Side-chain changes in a minibinder against a bacterial transcriptional regulator

The starting design is a 93-residue minibinder that lays three helices against a mostly helical surface of its target, a bacterial transcriptional regulator.

Target sequence: MRDETKAAAIKRLARIEGQVRGVAKMVDGDRYCIDVVRQVQAIKAALTSLEKVVLDDHLGTCVEHALGSDDLDERREKVEELVAVLGGRKK

Starting design: GPSPEDAYLMAQGLPTLKQAITFKLFKLVLRKARRAFKKYKKTKSPKAKAQAKDYLELAIEAAEASVYSGDTVHAGEVADGLKELREQLAEVN

In silico complex, binder last:
Amino acid sequence: MRDETKAAAIKRLARIEGQVRGVAKMVDGDRYCIDVVRQVQAIKAALTSLEKVVLDDHLGTCVEHALGSDDLDERREKVEELVAVLGGRKK
Amino acid sequence: GPSPEDAYLMAQGLPTLKQAITFKLFKLVLRKARRAFKKYKKTKSPKAKAQAKDYLELAIEAAEASVYSGDTVHAGEVADGLKELREQLAEVN
């Protein structure tokens, strides 16, 4: 993972941690359930954005490097690993 | 259900996060497969054959993953690429 991506990911995770703590306080304080659900949806969106940042970096670094090598096992491992993470099991 | 971001993207007629990344992977491997196939056709060496076969098989796998993901935005391009890749793999084999 590039240093810029790591720094951005950690900063996003710190914000997400604060959002989760905030929702816990809303629940403890008996806030209106729809308001709680809306905050949960905001957290899910933030996690999806973080996932994209990490996956884009992995493509441009580890996967691209493996695809440029002569090591057939490494290329296959990195491609199949990413396919599996993206919601598919190899059949 | 889908994340709020994926639901928004679908409402805009755009690929979901997973669809977008899967398509990027397909395009990356396709580029390598095309280059390796051209090198095989030019050199015919056993190394070039093995590289071309491997890249073509990986590109087909990535194309099939894109189809499986349900990406309708890129479906035509992926289908065209998949046909090309299968024809080239048959020639290498």

The binder's first helix touches target Lys44 and Thr48. Its second runs along a nonpolar stretch that includes target Leu55, Leu59, Leu67 and Leu86, and its third faces target Arg75, Arg76, Val79 and the loop around Gly88. All structures here are predicted, and the binding outcomes are computed from them rather than measured. Each round makes one change to the parent, the best design up to that point.

Problem 1. Assume I21R is introduced. Is binding to the target predicted to drop?

Solution. Yes, it is predicted to drop sharply. Ile21, on the binder's second helix, rests against target Leu55 and Leu86, and with arginine there the complex cannot be placed reliably. Burying a charge between two leucines is the likely cost. The parent stays.

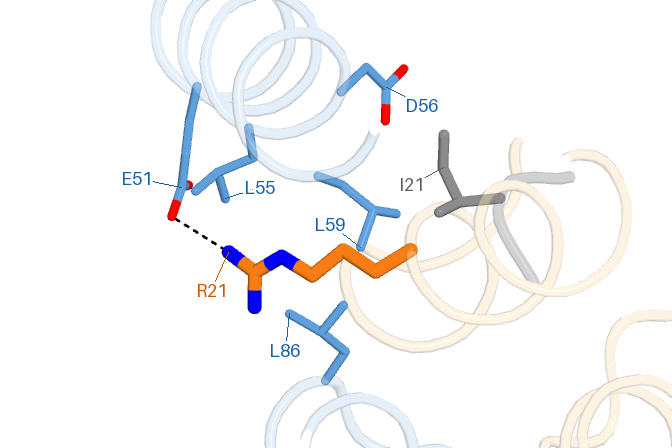
I21R near target Leu55, Leu59 and Leu86, with the old side chain in gray, the new one in orange and target residues in blue. Here and below, any dashes link polar atoms that lie close in one sampled model; some don't hold up in repeat predictions, and the text doesn't count them.

Problem 2. Describe how the K47Q variant binds the target compared with the parent.

Solution. It is predicted to bind about as well. Lys47, on the binder's third helix, forms a salt bridge with Asp70 in a target loop, while glutamine makes no lasting contact. That bridge seems to add little, as is common for ion pairs open to water. The parent keeps its lysine.

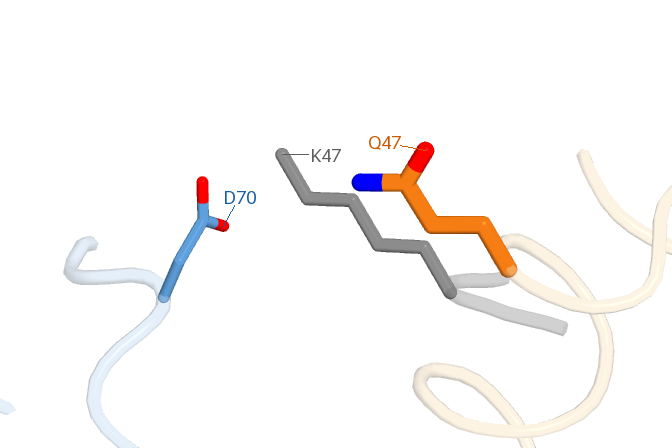
K47Q beside target Asp70.

Problem 3. How would Y55R change the binder's engagement with the target?

Solution. It greatly weakens predicted engagement and is set aside. Tyr55, on the binder's third helix, lies against target Leu67 and Arg75 and hydrogen-bonds to the Leu67 backbone. The variant has no dependable bound arrangement, probably because it gives up the ring's packing and brings a positive charge next to Arg75.

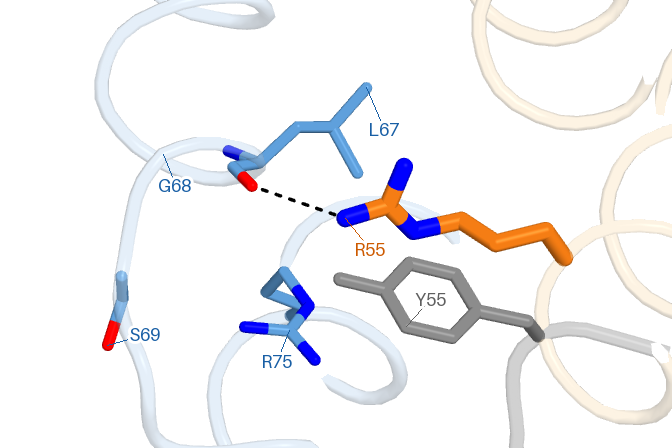
Y55R with target Leu67, Gly68, Ser69 and Arg75.

Problem 4. Does V29L favor binding or disfavor it?

Solution. It disfavors predicted binding, so valine stays. Val29, on the binder's second helix, touches target Leu67. Leucine reaches target Val79 as well, and binder Lys18 gains a salt bridge to target Glu51, but binder Lys32 and Tyr55 both lose their packing against Leu67. The longer side chain may be crowding its neighbors off that residue.

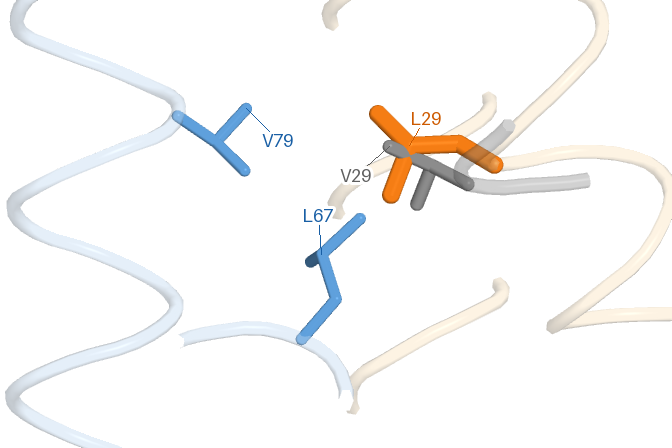
V29L with target Leu67 and Val79.

Problem 5. Does L25R compromise binding relative to the parent?

Solution. Yes, it is predicted to compromise it severely. Leu25, on the binder's second helix, sits among target Leu59, Val79 and Leu82. None of those side chains can compensate a charge, which may be why the arginine variant finds no convincing fit. The change is dropped.

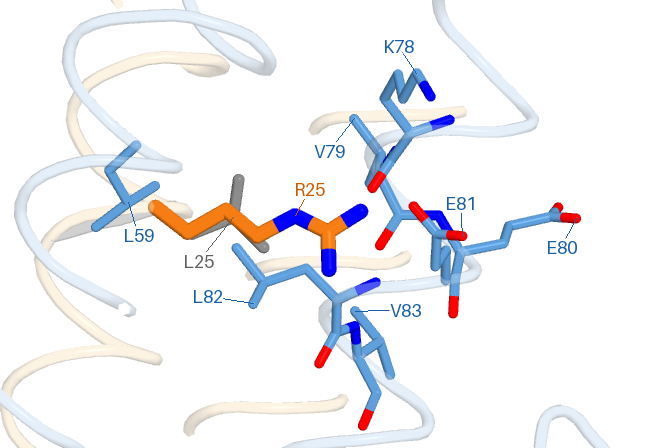
L25R overlaid on the parent's pose, near target Leu59, Val79 and Leu82.

Problem 6. Explain what A50W does to binding.

Solution. It leaves predicted binding essentially unchanged. Ala50, on the binder's third helix, only grazes target Leu72, and tryptophan makes no consistent contact. The large ring presumably points away from the interface, and it is not carried forward.

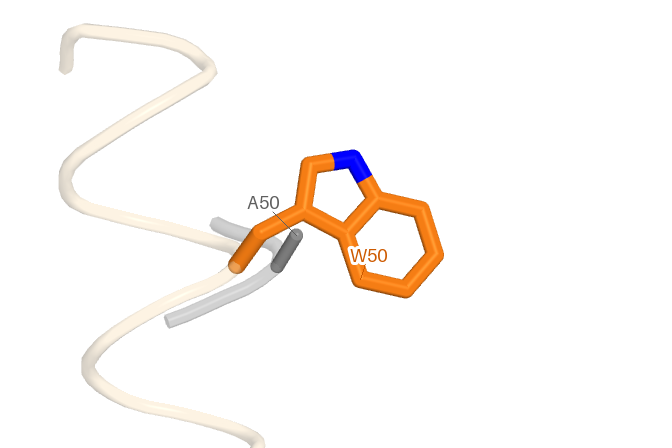
A50W, with no target residue near enough to be drawn.

Problem 7. Assume L58F is introduced. Is binding predicted to drop?

Solution. Yes, the predicted drop is large. Leu58, on the binder's third helix, nestles against target Arg75, Arg76 and Val79, whereas the phenylalanine variant cannot be docked with confidence. Both side chains are nonpolar, so the size and rigidity of the ring are the likely trouble. Leucine stays.

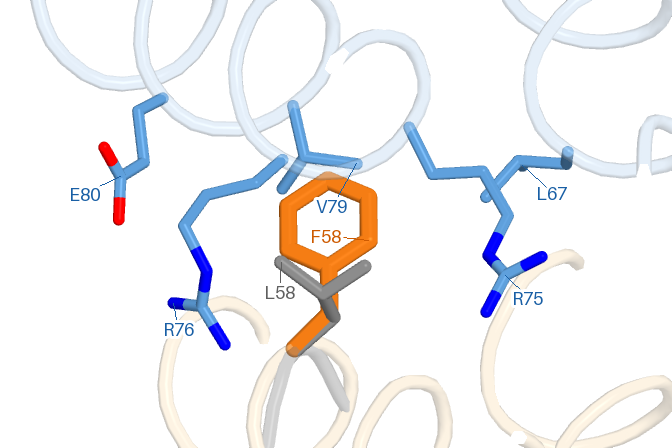
L58F overlaid on the parent's pose, with target Arg75, Arg76 and Val79.

Problem 8. Describe how the K24V variant binds compared with the parent.

Solution. It is expected to bind far more weakly and is not kept. Lys24, on the binder's second helix, pairs with target Asp56 and leans on Leu59, although it lies near the like charge of target Lys52. With valine, no reliable complex emerges. Losing the salt bridge and the long side chain apparently outweighs any relief from repulsion.

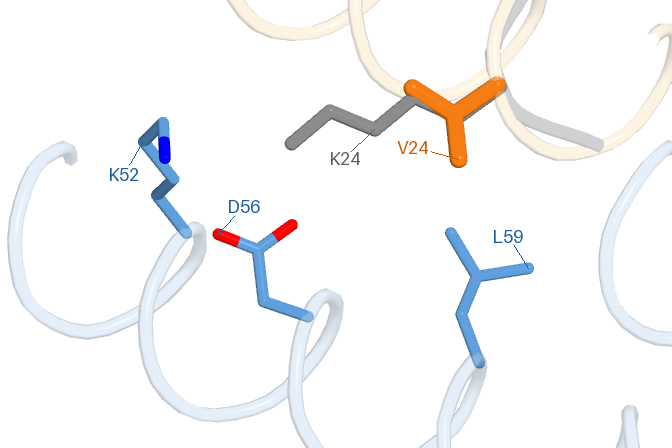
K24V overlaid on the parent's pose, with target Lys52, Asp56 and Leu59.

Problem 9. How would L25F change engagement with the target?

Solution. Modelled engagement becomes much weaker, and the parent stands. Binder Leu25 fits against target Leu59, Val79 and Leu82, but phenylalanine leaves the binder's placement uncertain. Together with L25R, this suggests a pocket that selects for shape as well as nonpolar character.

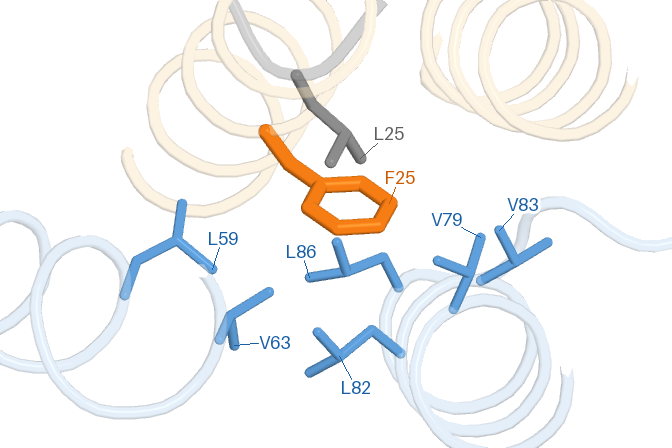
L25F among target Leu59, Val63, Val79 and Leu82.

Problem 10. Does E57L favor binding or disfavor it?

Solution. Neither, by prediction. Glu57, on the binder's third helix, forms a salt bridge with target Arg76, and leucine has no steady partner. Binder Asp54 and Glu61 also pair with Arg76 in the parent, which may make this bridge dispensable. Glutamate remains.

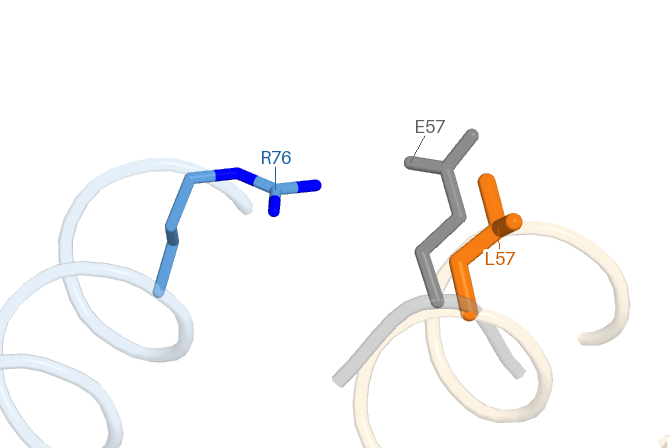
E57L beside target Arg76.

Problem 11. Does V29Y compromise binding relative to the parent?

Solution. Yes, computed binding suffers badly, and valine is retained. Where binder Val29 meets target Leu67, tyrosine yields no trustworthy bound structure. With leucine worse and tyrosine far worse, the position appears to have little room to spare.

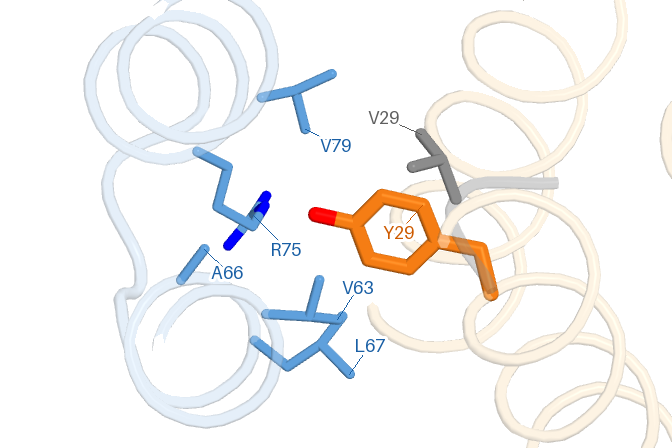
V29Y near target Val63, Leu67 and Val79.

Problem 12. Explain what D54Y does to binding.

Solution. It strongly impairs predicted binding and is discarded. Asp54, on the binder's third helix, touches target Leu72 and forms salt bridges with Arg75 and Arg76. The tyrosine variant does not settle into a clear position. Lost charge, added bulk or both could be responsible.

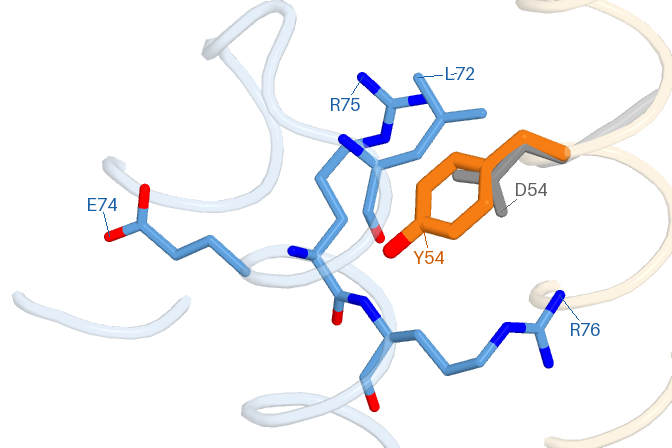
D54Y overlaid on the parent's pose, with target Leu72, Arg75 and Arg76.

Problem 13. Assume Y55E is introduced. Is binding predicted to drop?

Solution. Yes, it is predicted to fall steeply. Glutamate could in principle pair with target Arg75, yet no credible complex results. Since both charges fail in place of binder Tyr55, its packing against target Leu67 and Arg75 and its hydrogen bond probably matter more than charge does. Tyrosine stays.

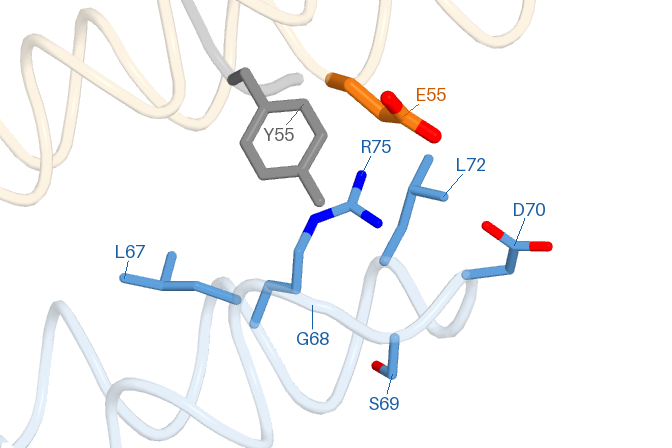
Y55E overlaid on the parent's pose, near target Leu67, Asp70 and Arg75.

Problem 14. Describe how the S69L variant binds compared with the parent.

Solution. It is predicted to bind more tightly and becomes the parent. Binder Ser69, on the third helix, has no stable contact, whereas leucine reaches Gly88 in a target loop. Binder Ala65 also comes against Gly88, and binder Tyr55 gains a hydrogen bond to target Arg75. Glycine leaves its backbone accessible, and covering it with leucine may help seat the whole helix.

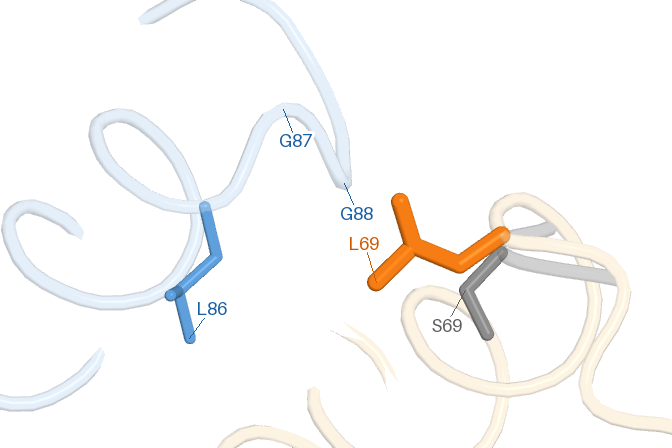
S69L with target Leu86, Gly87 and Gly88.

Problem 15. How would L58F change engagement now that the binder carries Leu69?

Solution. It again weakens predicted engagement greatly and is left out. Replacing the leucine that meets target Arg75, Arg76 and Val79 still gives no well-defined complex. The added contact farther along the helix does not seem to offset a poor fit here.

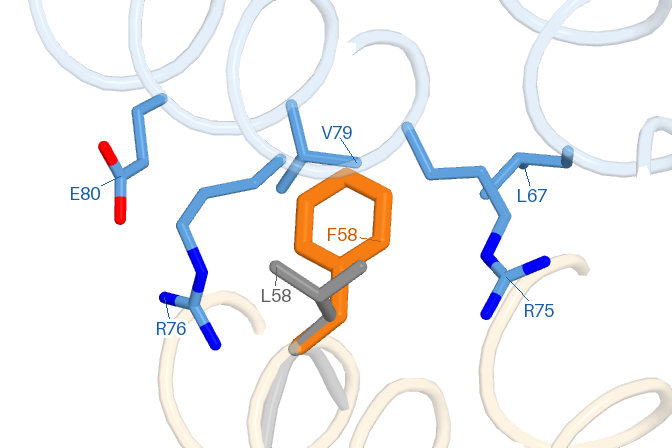
L58F overlaid on the parent's pose, near target Leu67, Arg75, Arg76 and Val79.

Problem 16. Does E57D favor binding or disfavor it?

Solution. Neither, it seems, as predicted binding stays level. Aspartate keeps the charge of binder Glu57 but is shorter, and the salt bridge to target Arg76 disappears. As with E57L, the loss appears to cost little. The parent is unchanged.

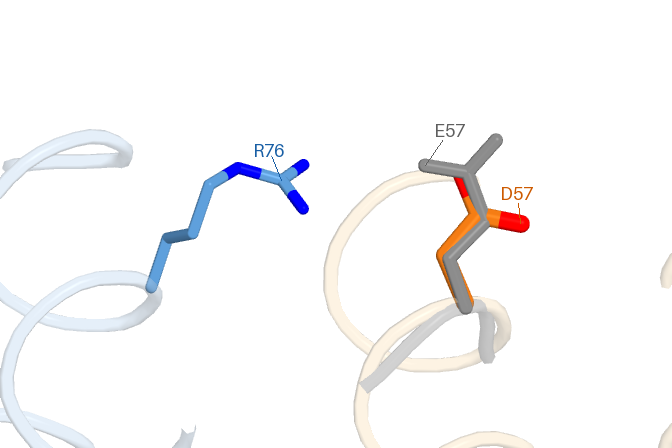
E57D beside target Arg76.

Problem 17. Does L69Y compromise binding relative to the parent?

Solution. Yes, predicted binding is far worse, so leucine stays. Binder Leu69 lies on target Gly88, while tyrosine moves to Gly87 and hydrogen-bonds to its backbone. Binder Ile21 gains target Leu82, but binder Pro4, Ala65 and Tyr68 lose target Lys44, Gly88 and Gly87, respectively. The ring may displace its neighbors from the loop, though the contacts do not fully explain so large a loss.

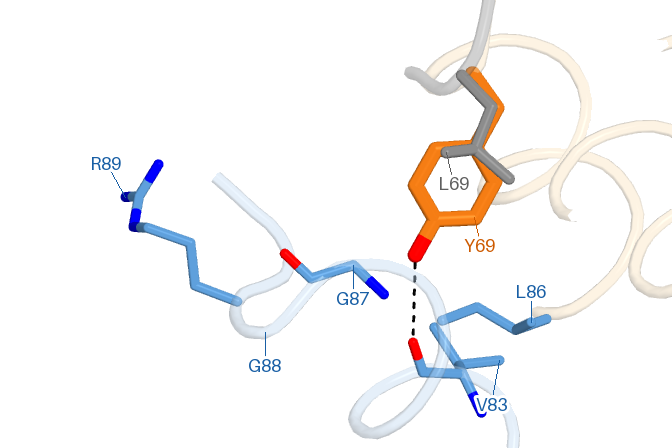
L69Y near target Leu86, Gly87, Gly88 and Arg89.

Problem 18. Explain what K32Y does to binding.

Solution. It enhances predicted binding and is kept. Lys32, on the binder's second helix, touches only target Leu67. Tyrosine holds that contact, extends to Gly68 and hydrogen-bonds to target Glu64. A ring that covers more surface and offers its hydroxyl to an acid plausibly explains the gain, even though binder Pro4 parts from target Lys44 and binder Glu5 from target Thr48.

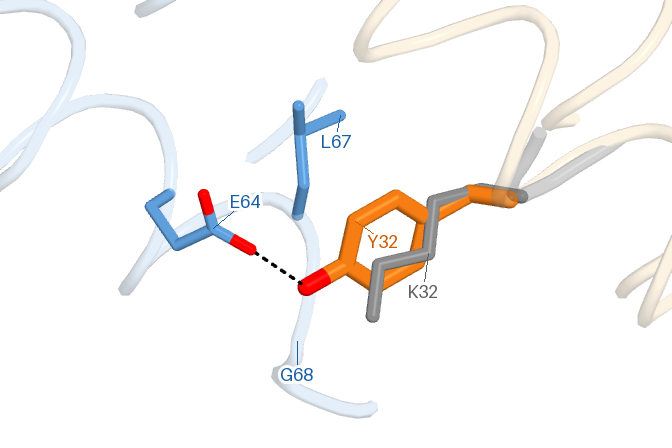
K32Y with target Glu64, Leu67 and Gly68.

The best design of the series carries S69L and K32Y, and its predicted binding ranks far above that of the start, with a confidently modelled interface.

Final design: GPSPEDAYLMAQGLPTLKQAITFKLFKLVLRYARRAFKKYKKTKSPKAKAQAKDYLELAIEAAEASVYLGDTVHAGEVADGLKELREQLAEVN

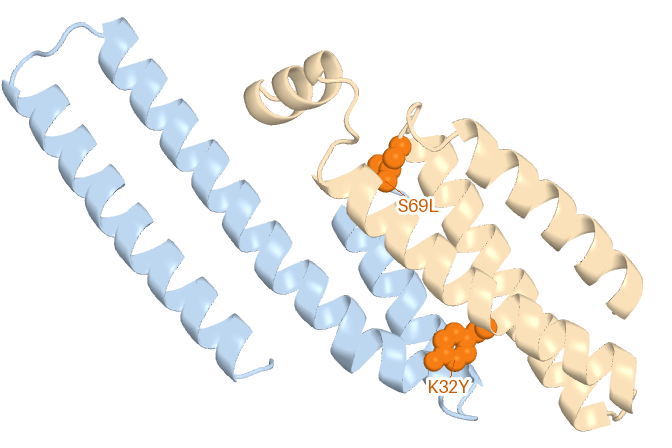
The whole final complex, with the target in pale blue, the binder in pale orange and the side chains of binder Tyr32 and Leu69 as orange spheres.

Against this target, the predictions favor a closely fitted nonpolar core on the binder's second and third helices: Ile21, Leu25, a small Val29 and Leu58. Around it they favor binder Lys24 facing target Asp56, binder Asp54 facing target Arg75 and Arg76, and binder Tyr55 against target Leu67 and Arg75. At the edges, they prefer tyrosine at binder position 32, by target Glu64 and Leu67, and leucine at binder position 69, over target Gly88.

Binder positions 47, 50 and 57 tolerate the changes tried, so a salt bridge in a model is not necessarily an important one. The predictions argue against charged side chains at binder positions 21, 25 and 55, aromatic rings at 25, 58 and 69, and extra bulk at 29, and against trading the charged residues at 24 and 54 for nonpolar or aromatic ones.